Editing a minibinder against a molybdopterin synthase subunit

The target is the molybdopterin synthase sulfur carrier subunit from Alphaproteobacteria.

Target sequence: MTRLLYFGKLADIAGGRMREIPAPDHVETISDLIAHIGEADAVLAAALADETVRYAVNEEIVSREAAISNTDEVAFLPPVSGG

Starting binder sequence: EELDYRLFVAVFDENGDEVRGVLLSIAKNLSKERLEELIKRLEKALDAAYKDNPDRPINNVVFLDMDGVEVVVTANSPEELKKKAIEYFKERFQ

Predicted complex (target, then binder):
């Protein structure tokens, strides 16, 4: 099961802070994961794909092209004010 | 069932550009050893940001929690910024 974490407004859109989902074999990257999420929830997927959203895999900040597996934790981070 | 707390820590330069980010997992009953490990990760991120950006003042650390709440720590030197950021972290999670 891939663990999905949603911060701030993304949690409101997702309906919770955390979900666990099985990821099909064709889901190899965060981009693939977002597309997969969009099969059931297009509004959430659009929000996750916004260019200001940041991604982490197992607590490491990564790009949406980063590889993921079913044992990973993927966090979706809304934009942070720079001061 | 119980989700450990997650805290995103972003390090910014004077222009508002993020130069480092780290995501920390905070257990409900944080041991001294785990707290020290998390502090070392925070220190390493701050040290790396300054070392990699010697011509750009690094003056802000932002803590973002899962509810979307931001806390900003600001200082004019790397030593002071690191000290303030660590003091905030300890006060919140100790």
């Amino acid at each position: 099961m891939t663990r999905l974490l949603y911060f701030g407004k993304l949690a409101d859109i997702a309906g919770g802070r955390m979900r666990e989902i099985p990821a099909p074999d064709h889901v190899e990257t965060i981009s693939d994961l977002i597309a997969h999420i969009g099969e059931a929830d297009a509004v959430l997927a659009a929000a996750l794909a916004d260019e200001t959203v940041r991604y982490a895999v197992n607590e490491e900040i990564v790009s949406r092209e980063a590889a993921i597996s079913n044992t990973d934790e993927v966090a979706f981070l809304p934009p942070v004010s720079g001061g | 069932e119980e989700l450990d707390y997650r805290l995103f820590v972003a390090v910014f330069d004077e222009n508002g550009d993020e130069v480092r980010g780290v995501l920390l997992s905070i257990a409900k009953n944080l041991s001294k050893e785990r707290l020290e490990e998390l502090i070392k990760r925070l220190e390493k991120a701050l040290d790396a940001a300054y070392k990699d950006n010697p011509d750009r003042p690094i003056n802000n650390v932002v803590f973002l929690d899962m509810d979307g709440v931001e806390v900003v720590v600001t200082a004019n030197s790397p030593e002071e910024l690191k000290k303030k950021a660590i003091e905030y972290f300890k006060e919140r999670f100790q």

Every structure and outcome below reflects a computational prediction of the interface, not a laboratory measurement.

1. Does p.Val62His/p.Glu70Lys give the binder better affinity than the starting sequence has? Prediction: No, poorer affinity. On the binder's third strand, His62 rests against target Val80 much as valine does. On the fourth, Glu70 lies against target Val80 and Ser81 and hydrogen-bonds to the Ser81 backbone, whereas Lys70 only grazes that loop. Losing this hold is the likelier cause, though the edits are not tested separately.

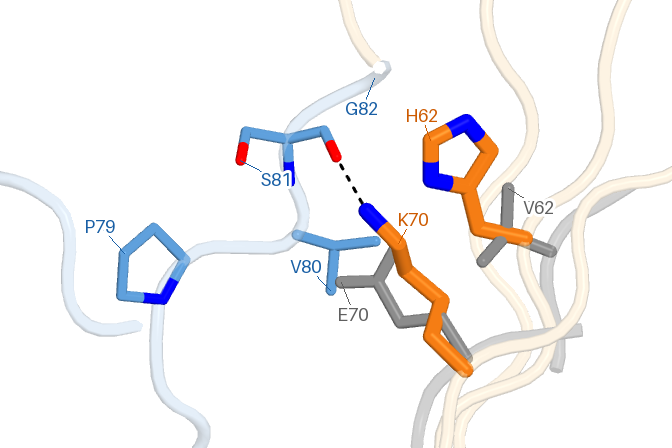
The edits p.Val62His/p.Glu70Lys beside target Pro79 to Gly82, with old side chains in gray, new ones in orange and target residues in blue. Only one of the repeated predictions is pictured each time, with dashes for its possible hydrogen bonds; some don't hold up in repeat predictions, and the text doesn't count them.

2. Is binding impaired by p.Phe12Ile/p.Met66Asn? Prediction: Yes, impaired. The binder's loop residue Met66 nestles against target Leu5, Phe7 and Arg17 and shares a backbone hydrogen bond with target Gly8. Shorter, polar asparagine keeps only the Phe7 contact. On the first strand, Phe12 covers target Val80 and Gly82, while isoleucine just brushes Val80. Either loss could contribute.

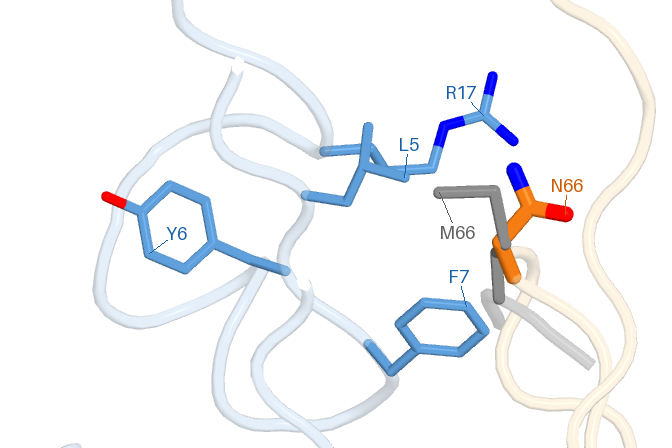
The edit p.Met66Asn near target Leu5, Tyr6, Phe7 and Arg17.

3. Does p.Phe12Leu/p.Arg41Phe improve or worsen binding? Prediction: Neither; it looks neutral. Binder Leu12 still meets target Val80, though not Gly82. Phe41, in the first helix, gives up arginine's salt bridge to target Glu59. Binder Arg6 now pairs with that glutamate and binder Ala10 settles against target Val80, which may compensate. The starting design remains the parent sequence.

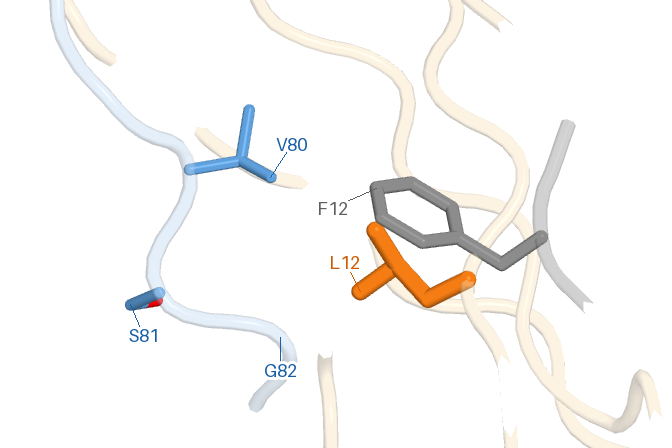
The edit p.Phe12Leu beside target Val80, Ser81 and Gly82.

4. Good or bad for binding: p.Phe8Met/p.Ala10Met? Prediction: Neither good nor bad. On the binder's first strand, Met8 retains phenylalanine's contacts with target Ile61 and Leu77 but loses Val80, which Met10 skims just as alanine does. Binder Leu23 gains a backbone hydrogen bond with target Glu59. A flexible hydrophobic side chain seems tolerable at position 8, but neither edit is kept.

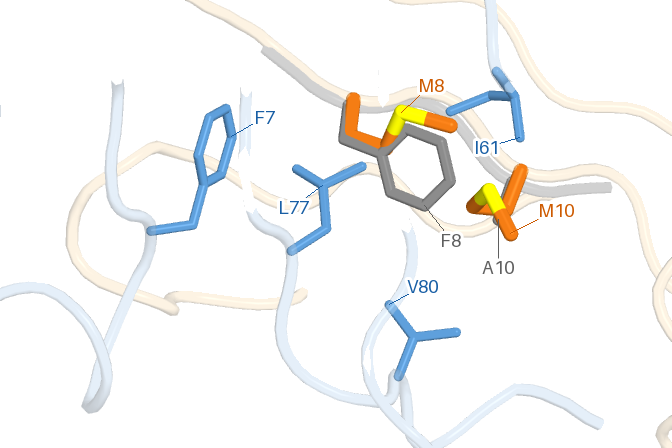
The edits p.Phe8Met/p.Ala10Met among target Phe7, Ile61, Leu77 and Val80.

5. If we make p.Arg41Asn/p.Met66Glu, do we lose affinity? Prediction: Yes, affinity falls sharply. The binder can no longer be placed reliably, so its new contacts are unknown. Round 3 suggests that the salt bridge from Arg41 to target Glu59 can be spared. Suspicion therefore falls on binder Glu66, which would bring a charge to the hydrophobic patch at target Leu5 and Phe7.

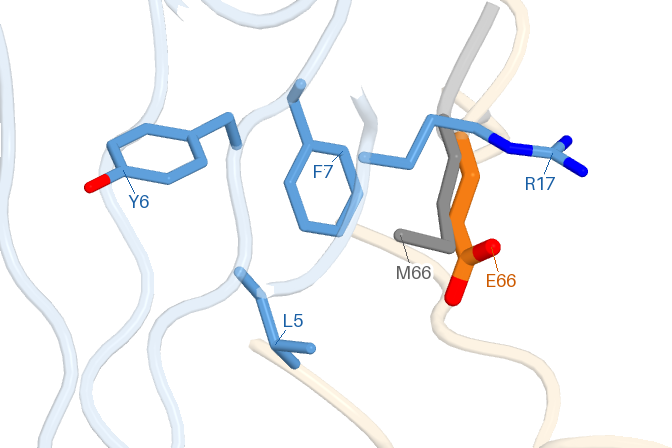
The edit p.Met66Glu with target Leu5, Tyr6, Phe7 and Arg17.

6. Does p.Ile26Arg/p.Arg41Glu/p.Glu43Ala give better affinity than the parent sequence has? Prediction: No, poorer affinity. Binder Ile26, on the second strand, and Glu43, in the first helix, have no lasting target contact to lose. Reversing the charge at position 41 could turn attraction to target Glu59 into repulsion, but the modelled complex is too uncertain to confirm this.

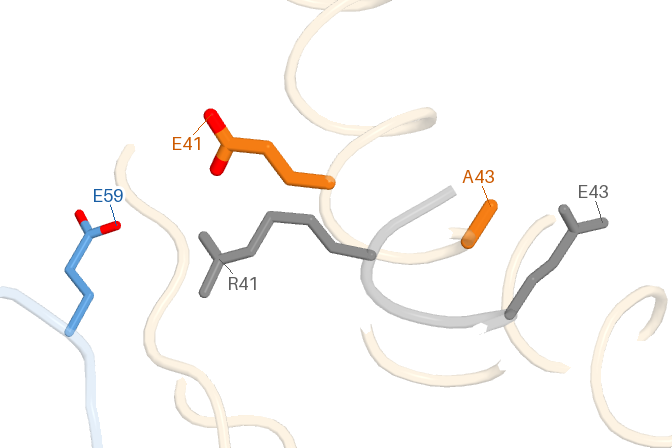
The edits p.Arg41Glu/p.Glu43Ala with target Glu59.

7. Is binding impaired by p.Val22Leu/p.Leu64Met? Prediction: Not at all; it's enhanced. Binder position 22, on the second strand, only grazes target Ile61 with either residue. On the third strand, Met64 meets target Phe7, Pro78 and Val80, as leucine does. Flexible methionine may fit this nonpolar surface more snugly, although the unchanged contacts leave the gain unexplained. Both edits enter the parent sequence.

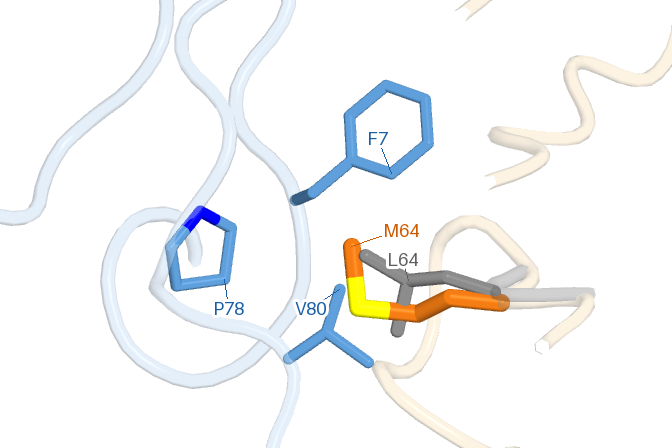
The edit p.Leu64Met beside target Phe7, Pro78 and Val80.

8. Does p.Arg6Ile/p.Gly21Phe/p.Val72Gln improve or worsen binding? Prediction: Worsens it. On the binder's first strand, Ile6 stays against target Leu5 and Phe7 but cannot replace arginine's salt bridge to target Glu73. Phe21, on the second, reaches target Arg54 and Ile61, while binder position 72 remains peripheral. Binder Leu3, Phe8 and Leu23 each lose a hydrophobic contact, so both the missing charge and crowding by the new ring may matter.

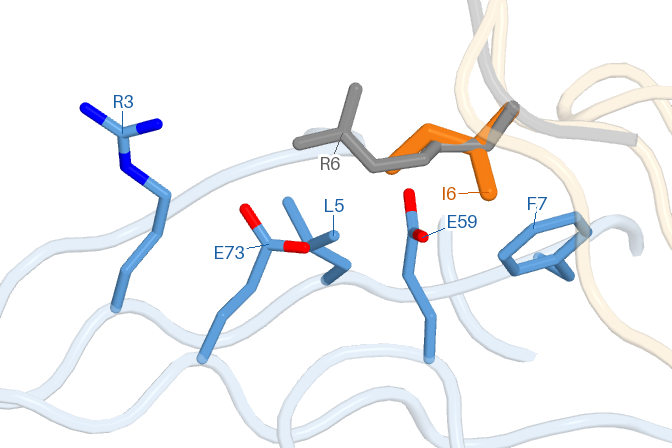
The edit p.Arg6Ile near target Arg3, Leu5, Phe7, Glu59 and Glu73.

9. Good or bad for binding: p.Phe12Ala/p.Met64Ile/p.Glu70Asp? Prediction: Bad. Binder Ala12 loses target Val80, branched Ile64 only skims target Phe7 and Val80, and Asp70 drops glutamate's hydrogen bonds to target Ser81 and Gly82. All three side chains have less reach, a plausible common cause. Aspartate keeps the negative charge, hinting that length matters at position 70.

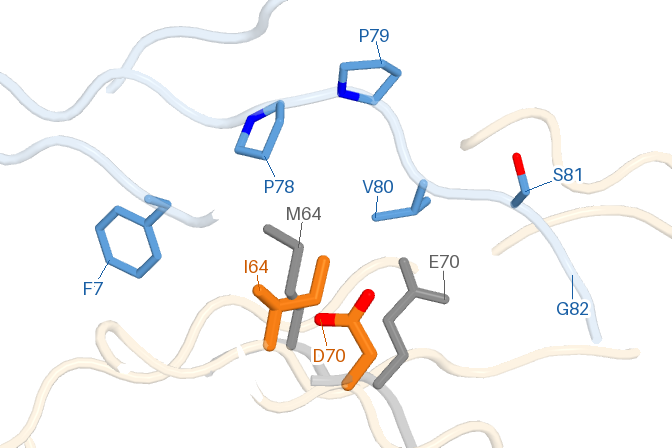
The edits p.Met64Ile/p.Glu70Asp with target Phe7 and Pro78 to Gly82.

10. If we make p.Ala10Leu/p.Met64Gln/p.Glu70Trp, do we lose affinity? Prediction: Yes, by a wide margin. Binder Leu10 gains a firmer contact with target Val80, but polar Gln64 lets go of target Phe7 and Pro78, and bulky Trp70 keeps none of glutamate's contacts. Binder Phe8 also trades target Val80 for Phe7. The added contacts apparently cannot offset the losses at positions 64 and 70.

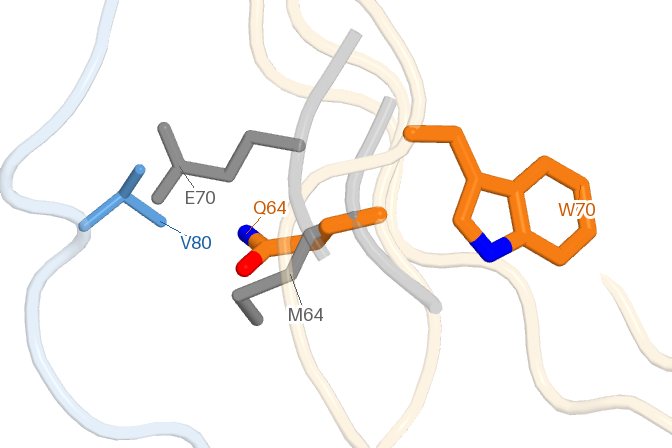
The edits p.Met64Gln/p.Glu70Trp near target Val80, with the old binder overlaid on the new pose.

11. Does p.Phe12Leu/p.Asn60Gln give better affinity than the parent sequence has? Prediction: Yes, better affinity. Gln60, on the binder's third strand, is one carbon longer than asparagine and turns a glancing contact with target Gly83 into a hydrogen bond to its backbone. Binder Leu12 stays against target Val80, joined by Ala10, and binder Val72 closes onto target Gly82. Leu12 also appears in the neutral round 3, which points toward Gln60 without isolating it. Both edits carry forward.

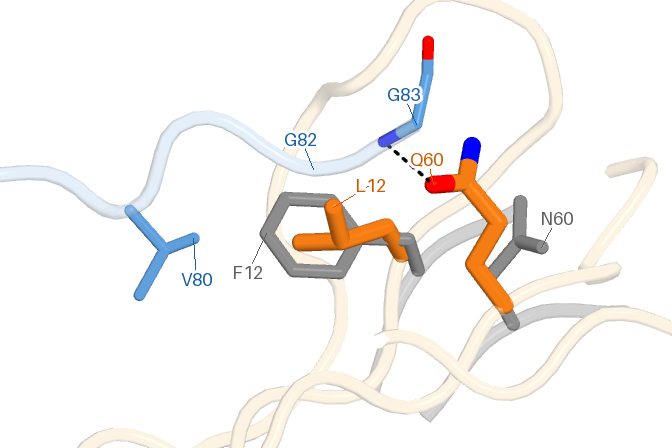
The edits p.Phe12Leu/p.Asn60Gln beside target Val80, Gly82 and Gly83.

12. Is binding impaired by p.Phe8Ser/p.Leu12Tyr? Prediction: Yes, impaired. Binder Phe8 spans target Ile61, Leu77 and Val80, whereas small, polar serine makes only faint contacts. Tyr12 still meets target Val80, but binder Ala10 and Met64 lose it. Leaving this hydrophobic surface poorly covered probably outweighs the hydrogen bonds gained elsewhere.

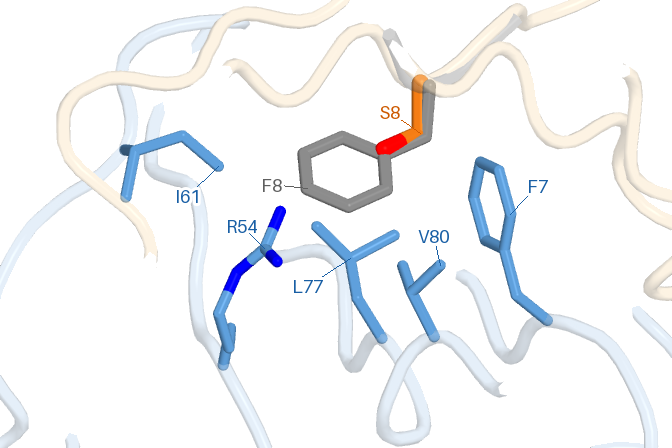
The edit p.Phe8Ser among target Phe7, Arg54, Ile61, Leu77 and Val80.

13. Does p.Glu2Pro/p.Ile86Val improve or worsen binding? Prediction: Neither; it looks neutral. Position 2 lies in the binder's opening loop and position 86 in its second helix, and neither engages the target before or after. Binder Phe8 and Glu18 add contacts with target Phe7 and Arg54, respectively, to no evident benefit. The parent sequence stands.

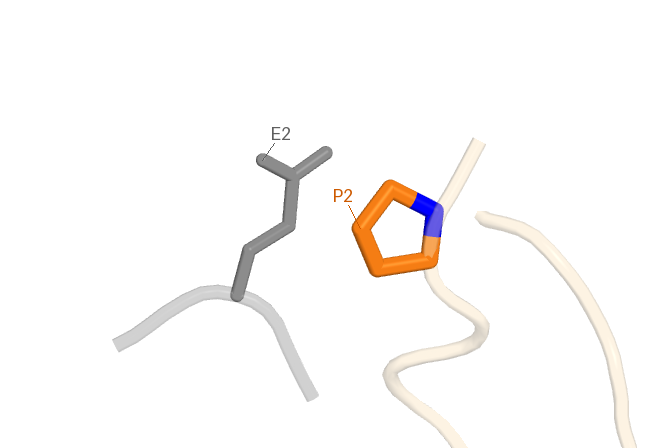
The edit p.Glu2Pro, with the old binder overlaid on the new pose and no target residue close enough to draw.

14. Good or bad for binding: p.Phe8Ser/p.Leu12Thr/p.Glu70Asn? Prediction: Bad. Binder Ser8 again fails to cover the hydrophobic patch, while Thr12 and Asn70 merely brush target Val80. The hydrogen bonds from binder positions 70 and 60 to the target's tail, Ser81 to Gly83, disappear too. The cost is probably shared among these smaller side chains.

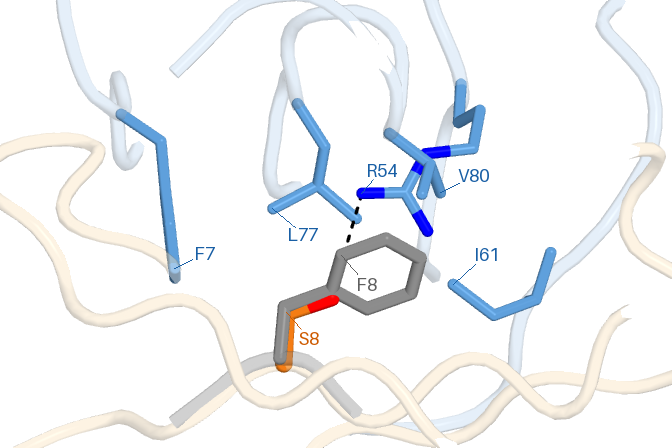
The edit p.Phe8Ser with target Phe7, Arg54, Ile61, Leu77 and Val80.

15. If we make p.Glu1Asp/p.Glu2Pro/p.Arg34Glu, do we lose affinity? Prediction: No, we gain it. Binder Pro2 lightly touches target Met18, while neither position 1 nor position 34, in the first helix, holds a target contact before or after. The contacts offer little explanation, though a stiffer opening loop or a more negative surface might help. All three edits join the parent sequence.

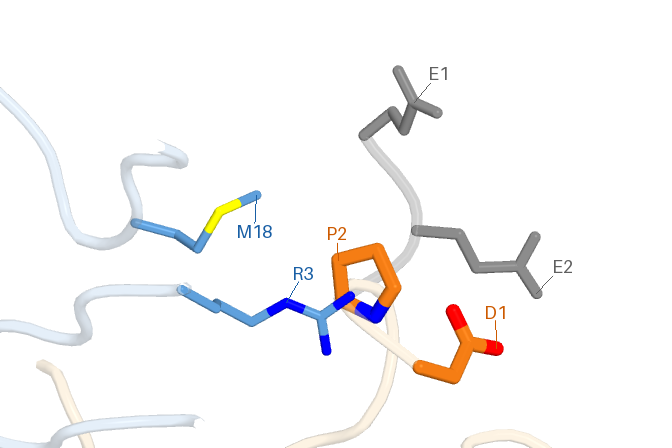
The edits p.Glu1Asp/p.Glu2Pro near target Arg3 and Met18, with the old binder overlaid on the new pose.

16. Does p.Tyr5Glu/p.Arg20Asp/p.Lys84Gln give better affinity than the parent sequence has? Prediction: Yes, better affinity. These positions, on the binder's first strand, second strand and second helix, make no lasting target contact in either version. However, binder Glu18 now rests against target Val80 and hydrogen-bonds to its backbone. Each edit makes the binder more negative, so the effect may be indirect, through charge or a repositioned Glu18. All three are kept.

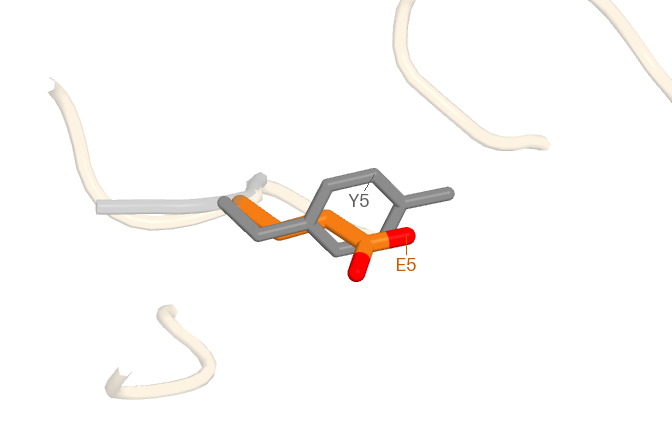
The edit p.Tyr5Glu, with no target residue close enough to draw.

The best design combines rounds 7, 11, 15 and 16. It has a confidently modelled interface and is predicted to bind far better than the starting binder.

Final sequence: DPLDERLFVAVLDENGDEVDGLLLSIAKNLSKEELEELIKRLEKALDAAYKDNPDRPINQVVFMDMDGVEVVVTANSPEELKKQAIEYFKERFQ

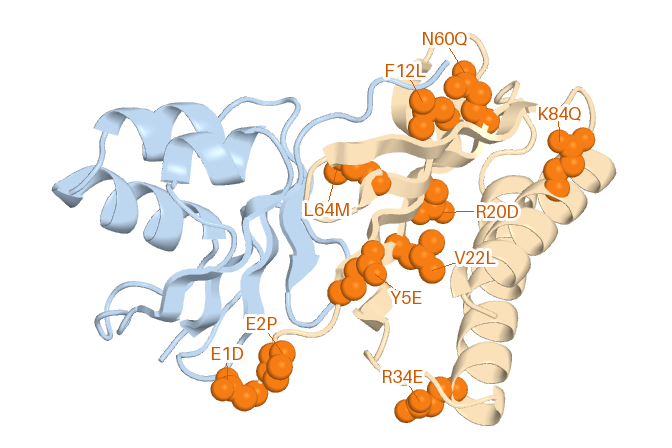
The final complex, with the target in pale blue, the binder in pale orange and side chains that differ from the start as orange spheres.

What does this target want from a binder? The predictions favor a hydrophobic center: binder Phe8 against target Ile61, Leu77 and Val80, Met64 against target Phe7, Pro78 and Val80, and Met66 against target Leu5 and Phe7. Methionine also seems acceptable at position 8. Binder Ala10, Leu12 and Val62 complete the cover around target Val80.

At the rim, they favor polar side chains long enough to reach the backbone of the target's tail, namely binder Glu70 and Gln60. Binder Arg6, Glu18 and Asp67 supply salt bridges to target Glu73, Arg54 and Arg17, respectively, and extra negative charge away from the interface may help.

The predictions disfavor designs with polar residues at binder positions 8, 64 or 66, small or beta-branched residues at 12, isoleucine at 6 or 64, an acid facing target Glu59, or a replacement for Glu70. Because every round combines edits, each single-position preference remains an inference.